User: The target is HypC, a bacterial hydrogenase maturation factor.

Target sequence: MCLAIPGQVLDIEGDDPLTRTGRVSFAGIVKRANLAYTPEARTGDYVLVHAGFALTVLDEQEALKTLAYLAEYEPEDLN

Starting antibody Fv: VH: QITLKESGPTLVKPTQTLTLTCTFSGFSLSTPGLTVSWIRQPPGKALEWLASIYSNDVKVYNPSLKSRLTVTKDTSKNQVVLTMTNMDPVDTATYYCARDDDNGFDYWGQGTLVTVSS VL: DIQMTQSPSSLSTSVGDRVTITCRASQDIDKWLAWYQQKPGKAPKLLIYDATKLQSGVASRFSGSGSGTDFTFTISSLQPEDVATYFCQQDYDTPWTFGQGTKLEIK

In silico complex, binder last:
């Protein structure tokens, strides 16, 4: 079973929705993601990232539920 | 005018815990997207990022040191505190705090040299 | 971890000369690279971010280029006040990592 970890958008660079990028936190690991496919994404939002692109902005309560579920695992179990 | 300043002990013994405080002015960690980070530089060597803390209290640690590091903030005092356990002579370095506004580390403290020696 | 390799490790040249320093990343980091200047006994100073963008208040003789894995820092006409160590930093993935630096001296 492959379970995607929701990432929280920490900051966004650029004003153009077609070229915006953001730094996204995945359980304490920060990576750059392209926000071109999620022009509605804002700082604080939770997103699913695949191949360096944010593909979906999650409902905050659903993202928090997923993160709470994943926190029942040890960090090495999620790697 | 943005400033940061590191304070804490300059000499610690091996196995002791180091606590450093970064006091800053001219900005607030209540601003979304800003971070304060700790970065160290052993004499004559490359800089090494240690930890960062975001305005929303997200904490990020260098994985090689994560078990030894804790970063916290007090937004009302404009302070960020780094704690590093089990100090060793190889941890001798100048320790900096710096601000990151997504355009790199744009403001740095003057640094404080911490020597770890018997 | 992403390793940053700079060359040369040191450089000595004359006022007015063009200076070129390179930085290579161990993996593709897109444009997420910064350049810093550090004078002895001082904190680093940010010069270039996003590989090519000049930080506010930085002299226009400094520039950066490149993307992916190969990056170049250039001083178009070296000035006496440019004596320092210069280093790159990747801002792509944690842990954020720095090059070991290039020590620049003037003859």
């Amino acid at each position: 079973m492959c379970l995607a970890i929701p990432g929280q958008v920490l900051d966004i660079e650029g004003d153009d929705p077609l070229t915006r990028t953001g730094r996204v936190s995945f359980a304490g690991i920060v990576k750059r993601a392209n926000l071109a496919y999620t022009p509605e994404a804002r700082t604080g939002d939770y997103v699913l990232v695949h191949a360096g692109f944010a593909l979906t902005v999650l409902d905050e309560q659903e993202a928090l539920k997923t993160l709470a579920y994943l926190a029942e695992y040890e960090p090495e179990d999620l790697n | 005018q943005i400033t940061l300043k590191e304070s804490g002990p300059t000499l610690v013994k091996p196995t002791q815990t180091l606590t450093l405080t970064c006091t800053f002015s001219g900005f607030s960690l209540s601003t979304p997207g800003l971070t304060v980070s700790w970065i160290r530089q052993p004499p004559g060597k490359a800089l090494e990022w240690l930890a960062s803390i975001y305005s929303n209290d997200v904490k990020v640690y260098n994985p090689s040191l994560k078990s030894r590091l804790t970063v916290t903030k007090d937004t009302s005092k404009n302070q960020v505190v780094l704690t590093m356990t089990n100090m060793d002579p190889v941890d001798t370095a100048t320790y900096y705090c710096a601000r990151d506004d997504d355009n790199g580390f744009d403001y740095w403290g003057q640094g404080t040299l911490v020597t770890v020696s018997s | 971890d992403i390793q940053m390799t700079q060359s040369p490790s040191s450089l000595s040249t004359s006022v007015g000369d063009r200076v070129t320093i390179t930085c290579r990343a161990s993996q593709d980091i897109d444009k997420w690279l910064a350049w810093y200047q550090q004078k002895p006994g001082k904190a680093p100073k940010l010069l270039i971010y996003d590989a090519t963008k000049l930080q506010s208040g930085v002299a226009s003789r400094f520039s950066g280029s490149g993307s992916g894995t190969d990056f170049t820092f250039t001083i178009s006409s070296l000035q006496p006040e440019d004596v320092a160590t210069y280093f790159c930093q990747q801002d792509y993935d944690t842990p954020w990592t720095f090059g070991q630096g290039t020590k620049l001296e003037i003859k």

Where is the site?

Model: It spans target strand residues Gln8, Leu10, Asp11, Glu13, Thr21, Arg23, Ser25 and Ile29 through Arg32, plus loop residue Gly28. All structures and effects on binding are computed, not measured. Numbering is sequential along each chain, with antibody residues marked heavy or light.

User: Does the light Asp93Ile mutant bind less or more avidly than the start?

Model: More avidly, by prediction, so it becomes the current lead. This CDR-L3 position gives up a salt bridge to target Lys31, but still lies against that lysine and now reaches Ile29. Light Tyr92 also meets target Lys31, and heavy Asp102 gains a backbone hydrogen bond to target Arg32. An uncharged side chain seems to suit this spot.

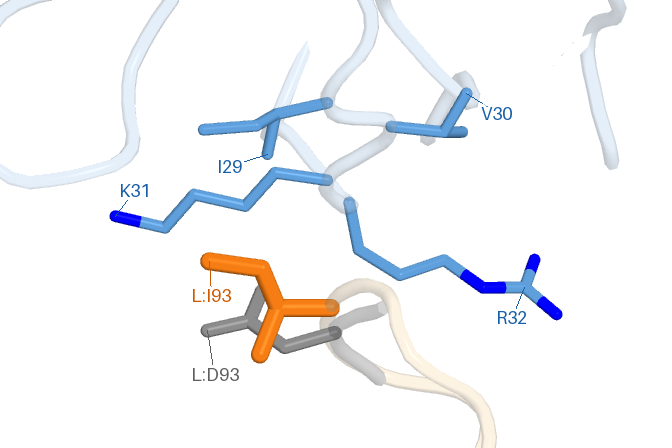
Light Asp93Ile, with the old side chain gray, the new one orange, and target Ile29 through Arg32 blue. Throughout, dashed lines are the polar contacts of just the one model drawn; the text counts only contacts that most of the models share.

User: How would heavy Val60Phe change engagement?

Model: It weakens predicted engagement. In CDR-H2, valine touches target Val30. Phenylalanine adds target Leu10, while heavy Tyr54 gains hydrogen bonds to target Asp11 and Arg23. These added contacts do not explain the decline.

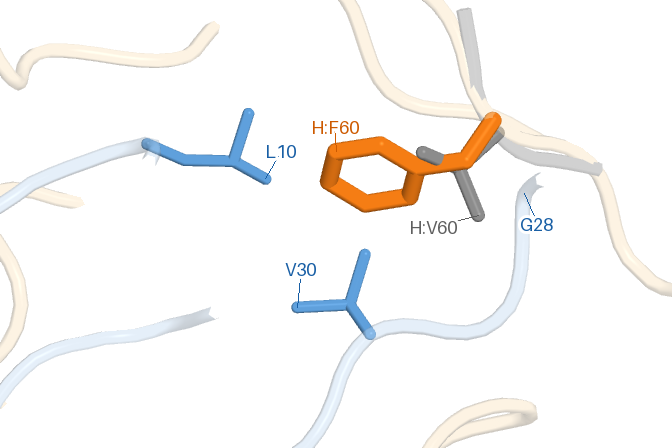
Heavy Val60Phe with target Leu10, Gly28 and Val30.

User: Can heavy Asn103Gly be regarded as beneficial?

Model: No, it is predicted to be inconsequential and is not kept. This CDR-H3 asparagine only grazes target Glu13, and glycine makes no lasting contact, so there is apparently little to lose.

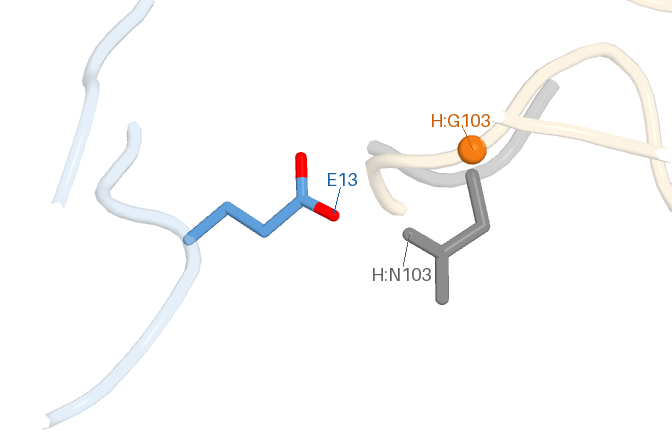
Heavy Asn103Gly beside target Glu13.

User: Is complex formation favoured or disfavoured by light Trp32Arg?

Model: Strongly disfavoured in the model. The CDR-L1 tryptophan rests against target Glu13, Thr21 and Arg32. Arginine keeps only target Arg32, bringing two positive charges together. That target residue also loses its bonds to light Asp91 and the heavy Asp102 backbone, suggesting that repulsion compounds the lost packing.

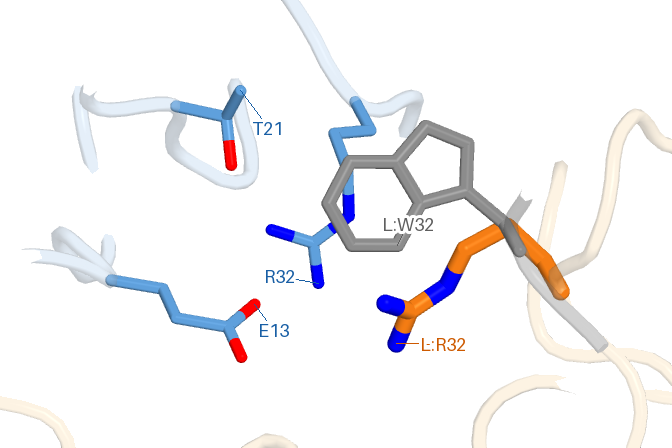
Light Trp32Arg with target Glu13, Thr21 and Arg32.

User: Does the light Trp32Ala mutant hold on as well as the current lead?

Model: No, it is expected to hold on less well. Alanine scarcely reaches target Arg32, and light Tyr92 stops packing against that arginine. Since no charge is introduced, the large ring itself probably matters.

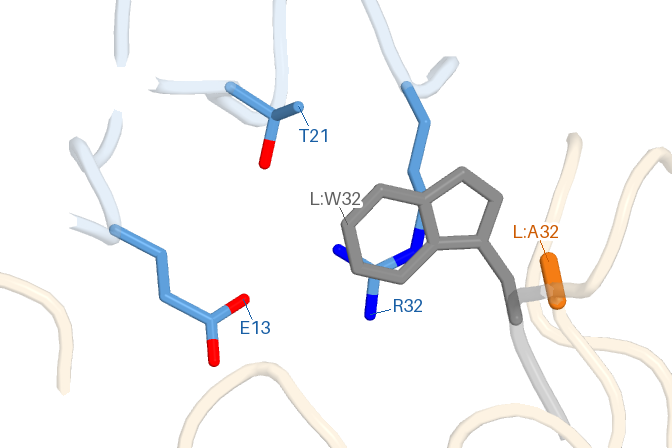
Light Trp32Ala with target Glu13, Thr21 and Arg32.

User: Does the light Tyr92Arg mutant bind less or more avidly?

Model: Less avidly, as modelled. The CDR-L3 tyrosine hydrogen-bonds to target Lys31 and lies along both Lys31 and Arg32. Arginine retains only the backbone pairing with target Arg32, and its charge is probably unwelcome beside two basic residues.

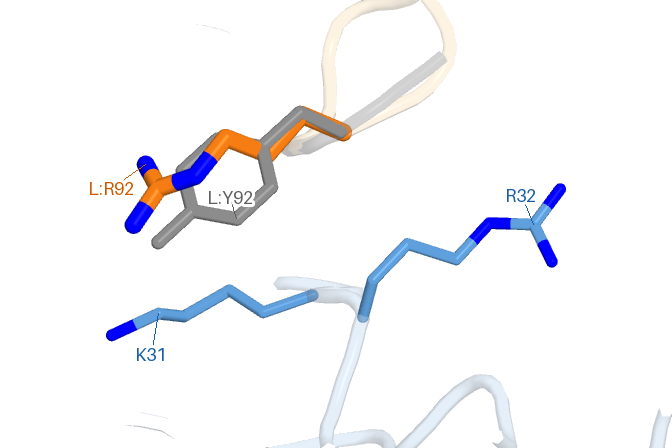
Light Tyr92Arg beside target Lys31 and Arg32.

User: How would light Trp32Glu change engagement?

Model: It greatly weakens predicted engagement. No reliable bound arrangement emerges, so contacts cannot explain the result. A negative charge near target Arg32 is apparently no substitute for the ring.

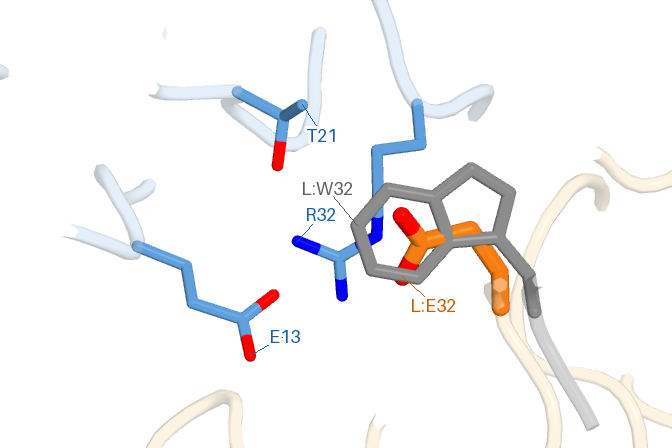
Light Trp32Glu with target Glu13, Thr21 and Arg32.

User: Can light Thr94Trp be regarded as beneficial?

Model: No, it is computed to be highly detrimental. This CDR-L3 threonine nestles against target Val30 and hydrogen-bonds to its backbone through both main chain and side chain. The mutant cannot be placed with confidence; tryptophan may be too bulky for such a close fit.

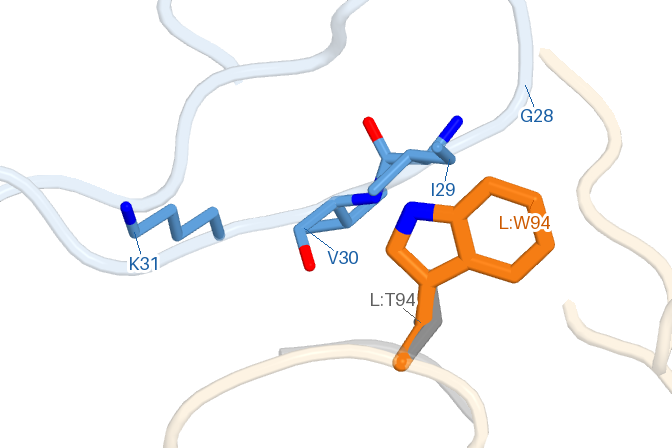
Light Thr94Trp laid onto the current lead's pose, with target Gly28 through Lys31.

User: Is complex formation favoured or disfavoured by heavy Asp102Gly?

Model: Favoured, by prediction, and this mutant becomes the current lead. The CDR-H3 aspartate forms salt bridges with target Arg23 and Arg32, but sits near the target's acidic Asp11 and Glu13. Glycine keeps just the backbone hydrogen bond to target Arg32. Relief from repulsion plausibly outweighs the lost bridges.

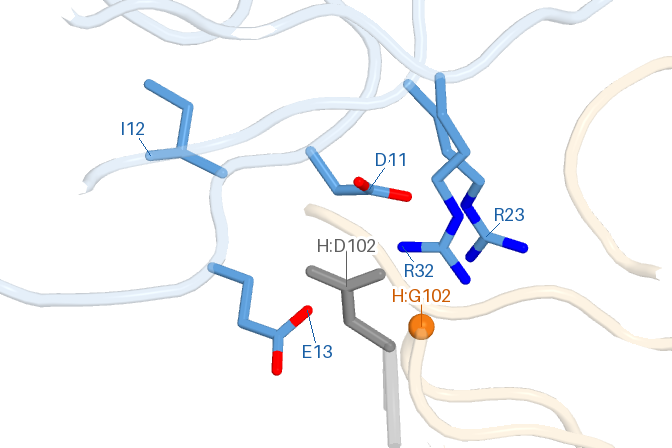
Heavy Asp102Gly with target Asp11, Glu13, Arg23 and Arg32.

User: Does the light Thr94Glu mutant still hold on as well?

Model: No, its predicted hold is far weaker. Glutamate preserves the hydrogen bonds to target Val30 but leans on Ile29 instead. Light Tyr92 loses its packing against target Arg32, though light Asp91 gains a salt bridge to target Arg23. Threonine's compact fit against target Val30 seems important.

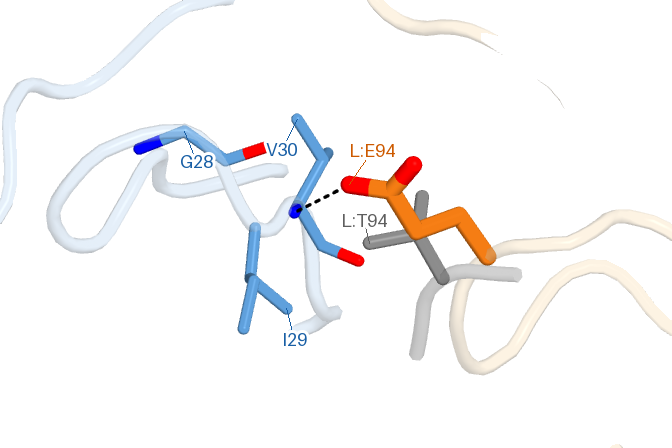
Light Thr94Glu with target Gly28, Ile29 and Val30.

User: Does the heavy Tyr54Val mutant bind less or more avidly?

Model: About equally avidly in the model, so the current lead stays. The CDR-H2 tyrosine covers target Leu10 and Val30, whereas valine reaches only Leu10. That hydrophobic contact may supply most of what tyrosine offers.

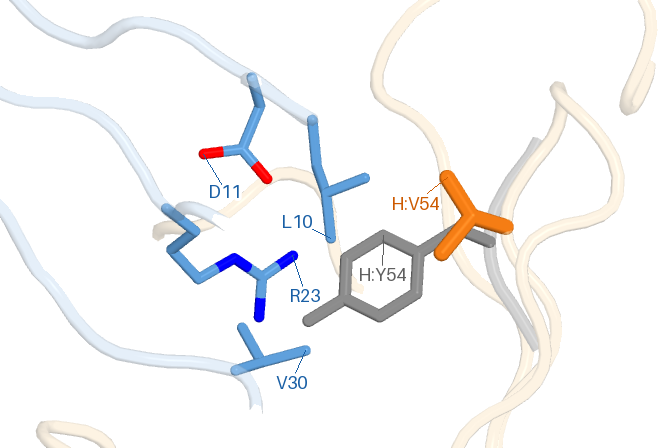
Heavy Tyr54Val with target Leu10, Asp11, Arg23 and Val30.

User: How would heavy Tyr54Trp change engagement?

Model: It strengthens predicted engagement and joins the current lead. Tryptophan still covers target Leu10 and Val30 and adds a hydrogen bond to Asp11, although light Trp96 loses touch with target Val30. A broad ring bearing a hydrogen-bond donor probably suits this hydrophobic patch with its acidic edge.

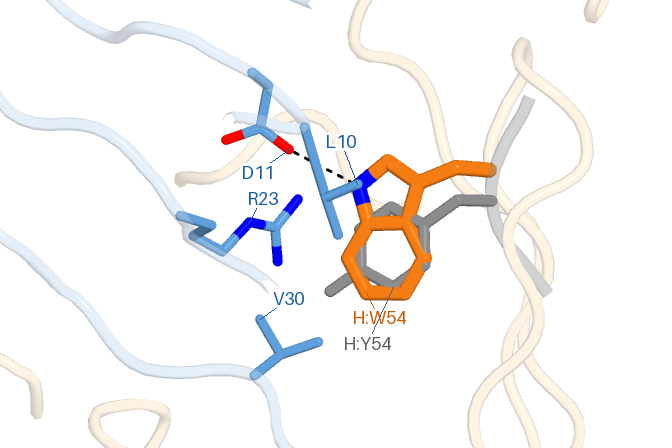
Heavy Tyr54Trp with target Leu10, Asp11, Arg23 and Val30.

User: Can light Tyr92Asp be regarded as beneficial?

Model: No, it is computed to be inconsequential, so tyrosine stays. Aspartate loses the packing against target Arg32, but keeps the backbone pairing and forms a salt bridge with target Lys31. Light Lys53 also pairs with target Glu13, and light Trp96 regains target Val30. Gains and losses appear to balance.

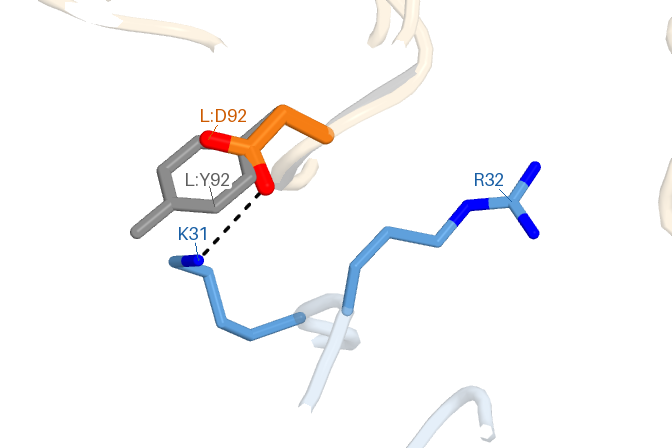
Light Tyr92Asp beside target Lys31 and Arg32.

User: Is complex formation favoured or disfavoured by light Trp32Lys?

Model: Disfavoured, as modelled. Lysine gains a salt bridge to target Glu13, and light Trp96 again touches target Val30. However, the contact with target Thr21 goes, and a positive charge lies against target Arg32. The ion pair seemingly cannot replace the ring.

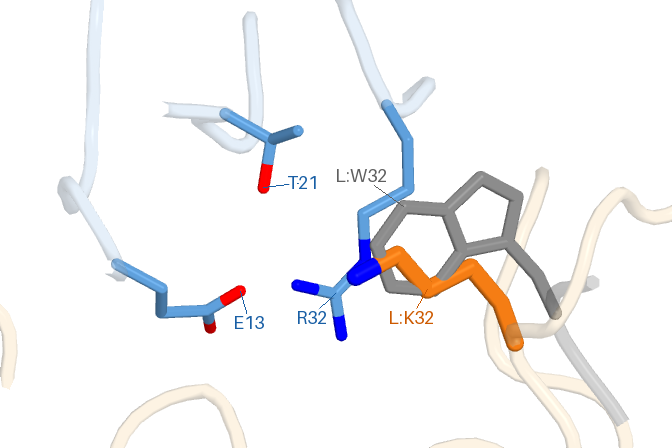
Light Trp32Lys with target Glu13, Thr21 and Arg32.

User: Does the light Ile93Thr mutant still hold on as well?

Model: Yes, about as well by prediction, though isoleucine is retained. Threonine loses target Ile29, stays against Lys31 and hydrogen-bonds to the Val30 backbone. Either uncharged, branched side chain seems adequate, perhaps because the new bond offsets the lost packing.

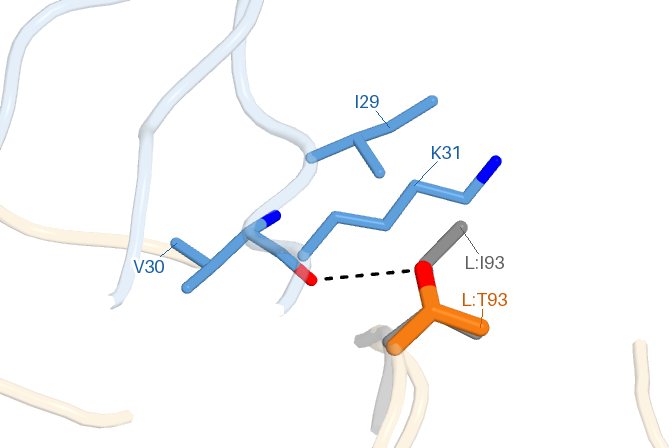
Light Ile93Thr with target Ile29, Val30 and Lys31.

User: Does the heavy Asp100Gln mutant bind less or more avidly?

Model: About equally avidly in the model, and it is not carried forward. The CDR-H3 salt bridge to target Arg23 gives way to simple packing, while light Trp96 recovers target Val30. That bridge appears dispensable.

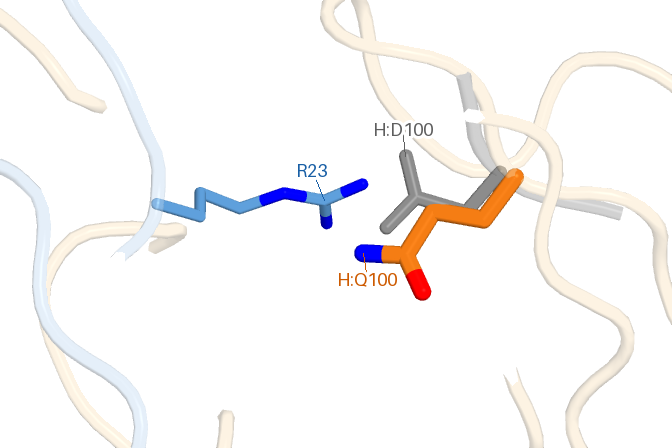
Heavy Asp100Gln beside target Arg23.

User: How would heavy Gly102Leu change engagement?

Model: It leaves predicted engagement essentially unchanged, so glycine stays. Leucine keeps the backbone bond to target Arg32 and adds contact with Asp11 and Arg23, while heavy Val60 loses target Gly28. This suggests that glycine's advantage over aspartate comes from removing charge, not from smallness or flexibility.

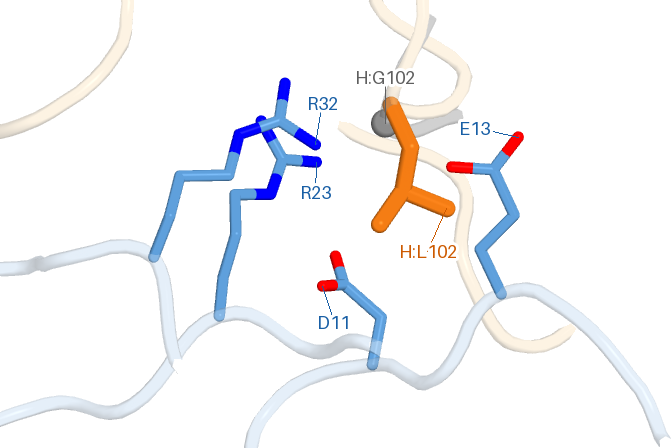
Heavy Gly102Leu with target Asp11, Glu13, Arg23 and Arg32.

User: Which design ranks highest overall?

Model: The one carrying light Asp93Ile and heavy Tyr54Trp/Asp102Gly. It is predicted to bind far better than the start, with moderate confidence in the modelled interface.

Its sequence: VH: QITLKESGPTLVKPTQTLTLTCTFSGFSLSTPGLTVSWIRQPPGKALEWLASIWSNDVKVYNPSLKSRLTVTKDTSKNQVVLTMTNMDPVDTATYYCARDDGNGFDYWGQGTLVTVSS VL: DIQMTQSPSSLSTSVGDRVTITCRASQDIDKWLAWYQQKPGKAPKLLIYDATKLQSGVASRFSGSGSGTDFTFTISSLQPEDVATYFCQQDYITPWTFGQGTKLEIK

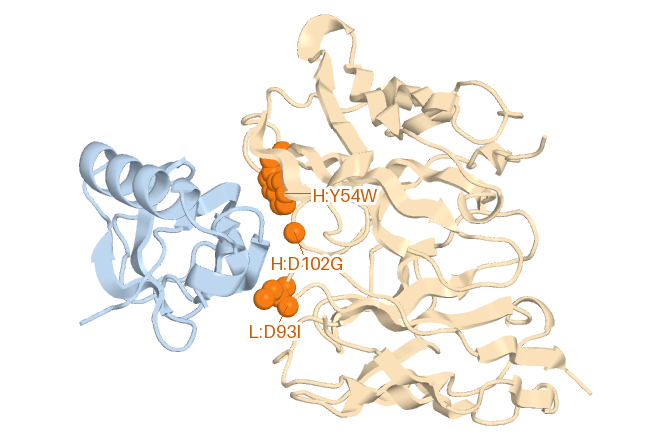
The whole complex, with the target pale blue, the binder pale orange and side chains differing from the start as orange spheres.

User: What does this target want from a binder?

Model: The predictions favour a light chain anchored on target Val30 through Arg32. That means tryptophan at light 32 against target Arg32, and compact threonine at light 94 against target Val30. Light Asp91 also bonds to that arginine, though no mutant tests it. Light 92 accepts tyrosine or aspartate, and light 93 isoleucine or threonine.

They also favour tryptophan at heavy 54, over target Leu10 and Val30, and an uncharged residue at heavy 102. Heavy 100 and 103 each tolerate the substitution tried.

They argue against alanine or charged residues at light 32, tryptophan or glutamate at light 94, arginine at light 92, phenylalanine at heavy 60, and aspartate at light 93 or heavy 102. On this surface of mixed charges, close packing and backbone hydrogen bonds appear more dependable than salt bridges.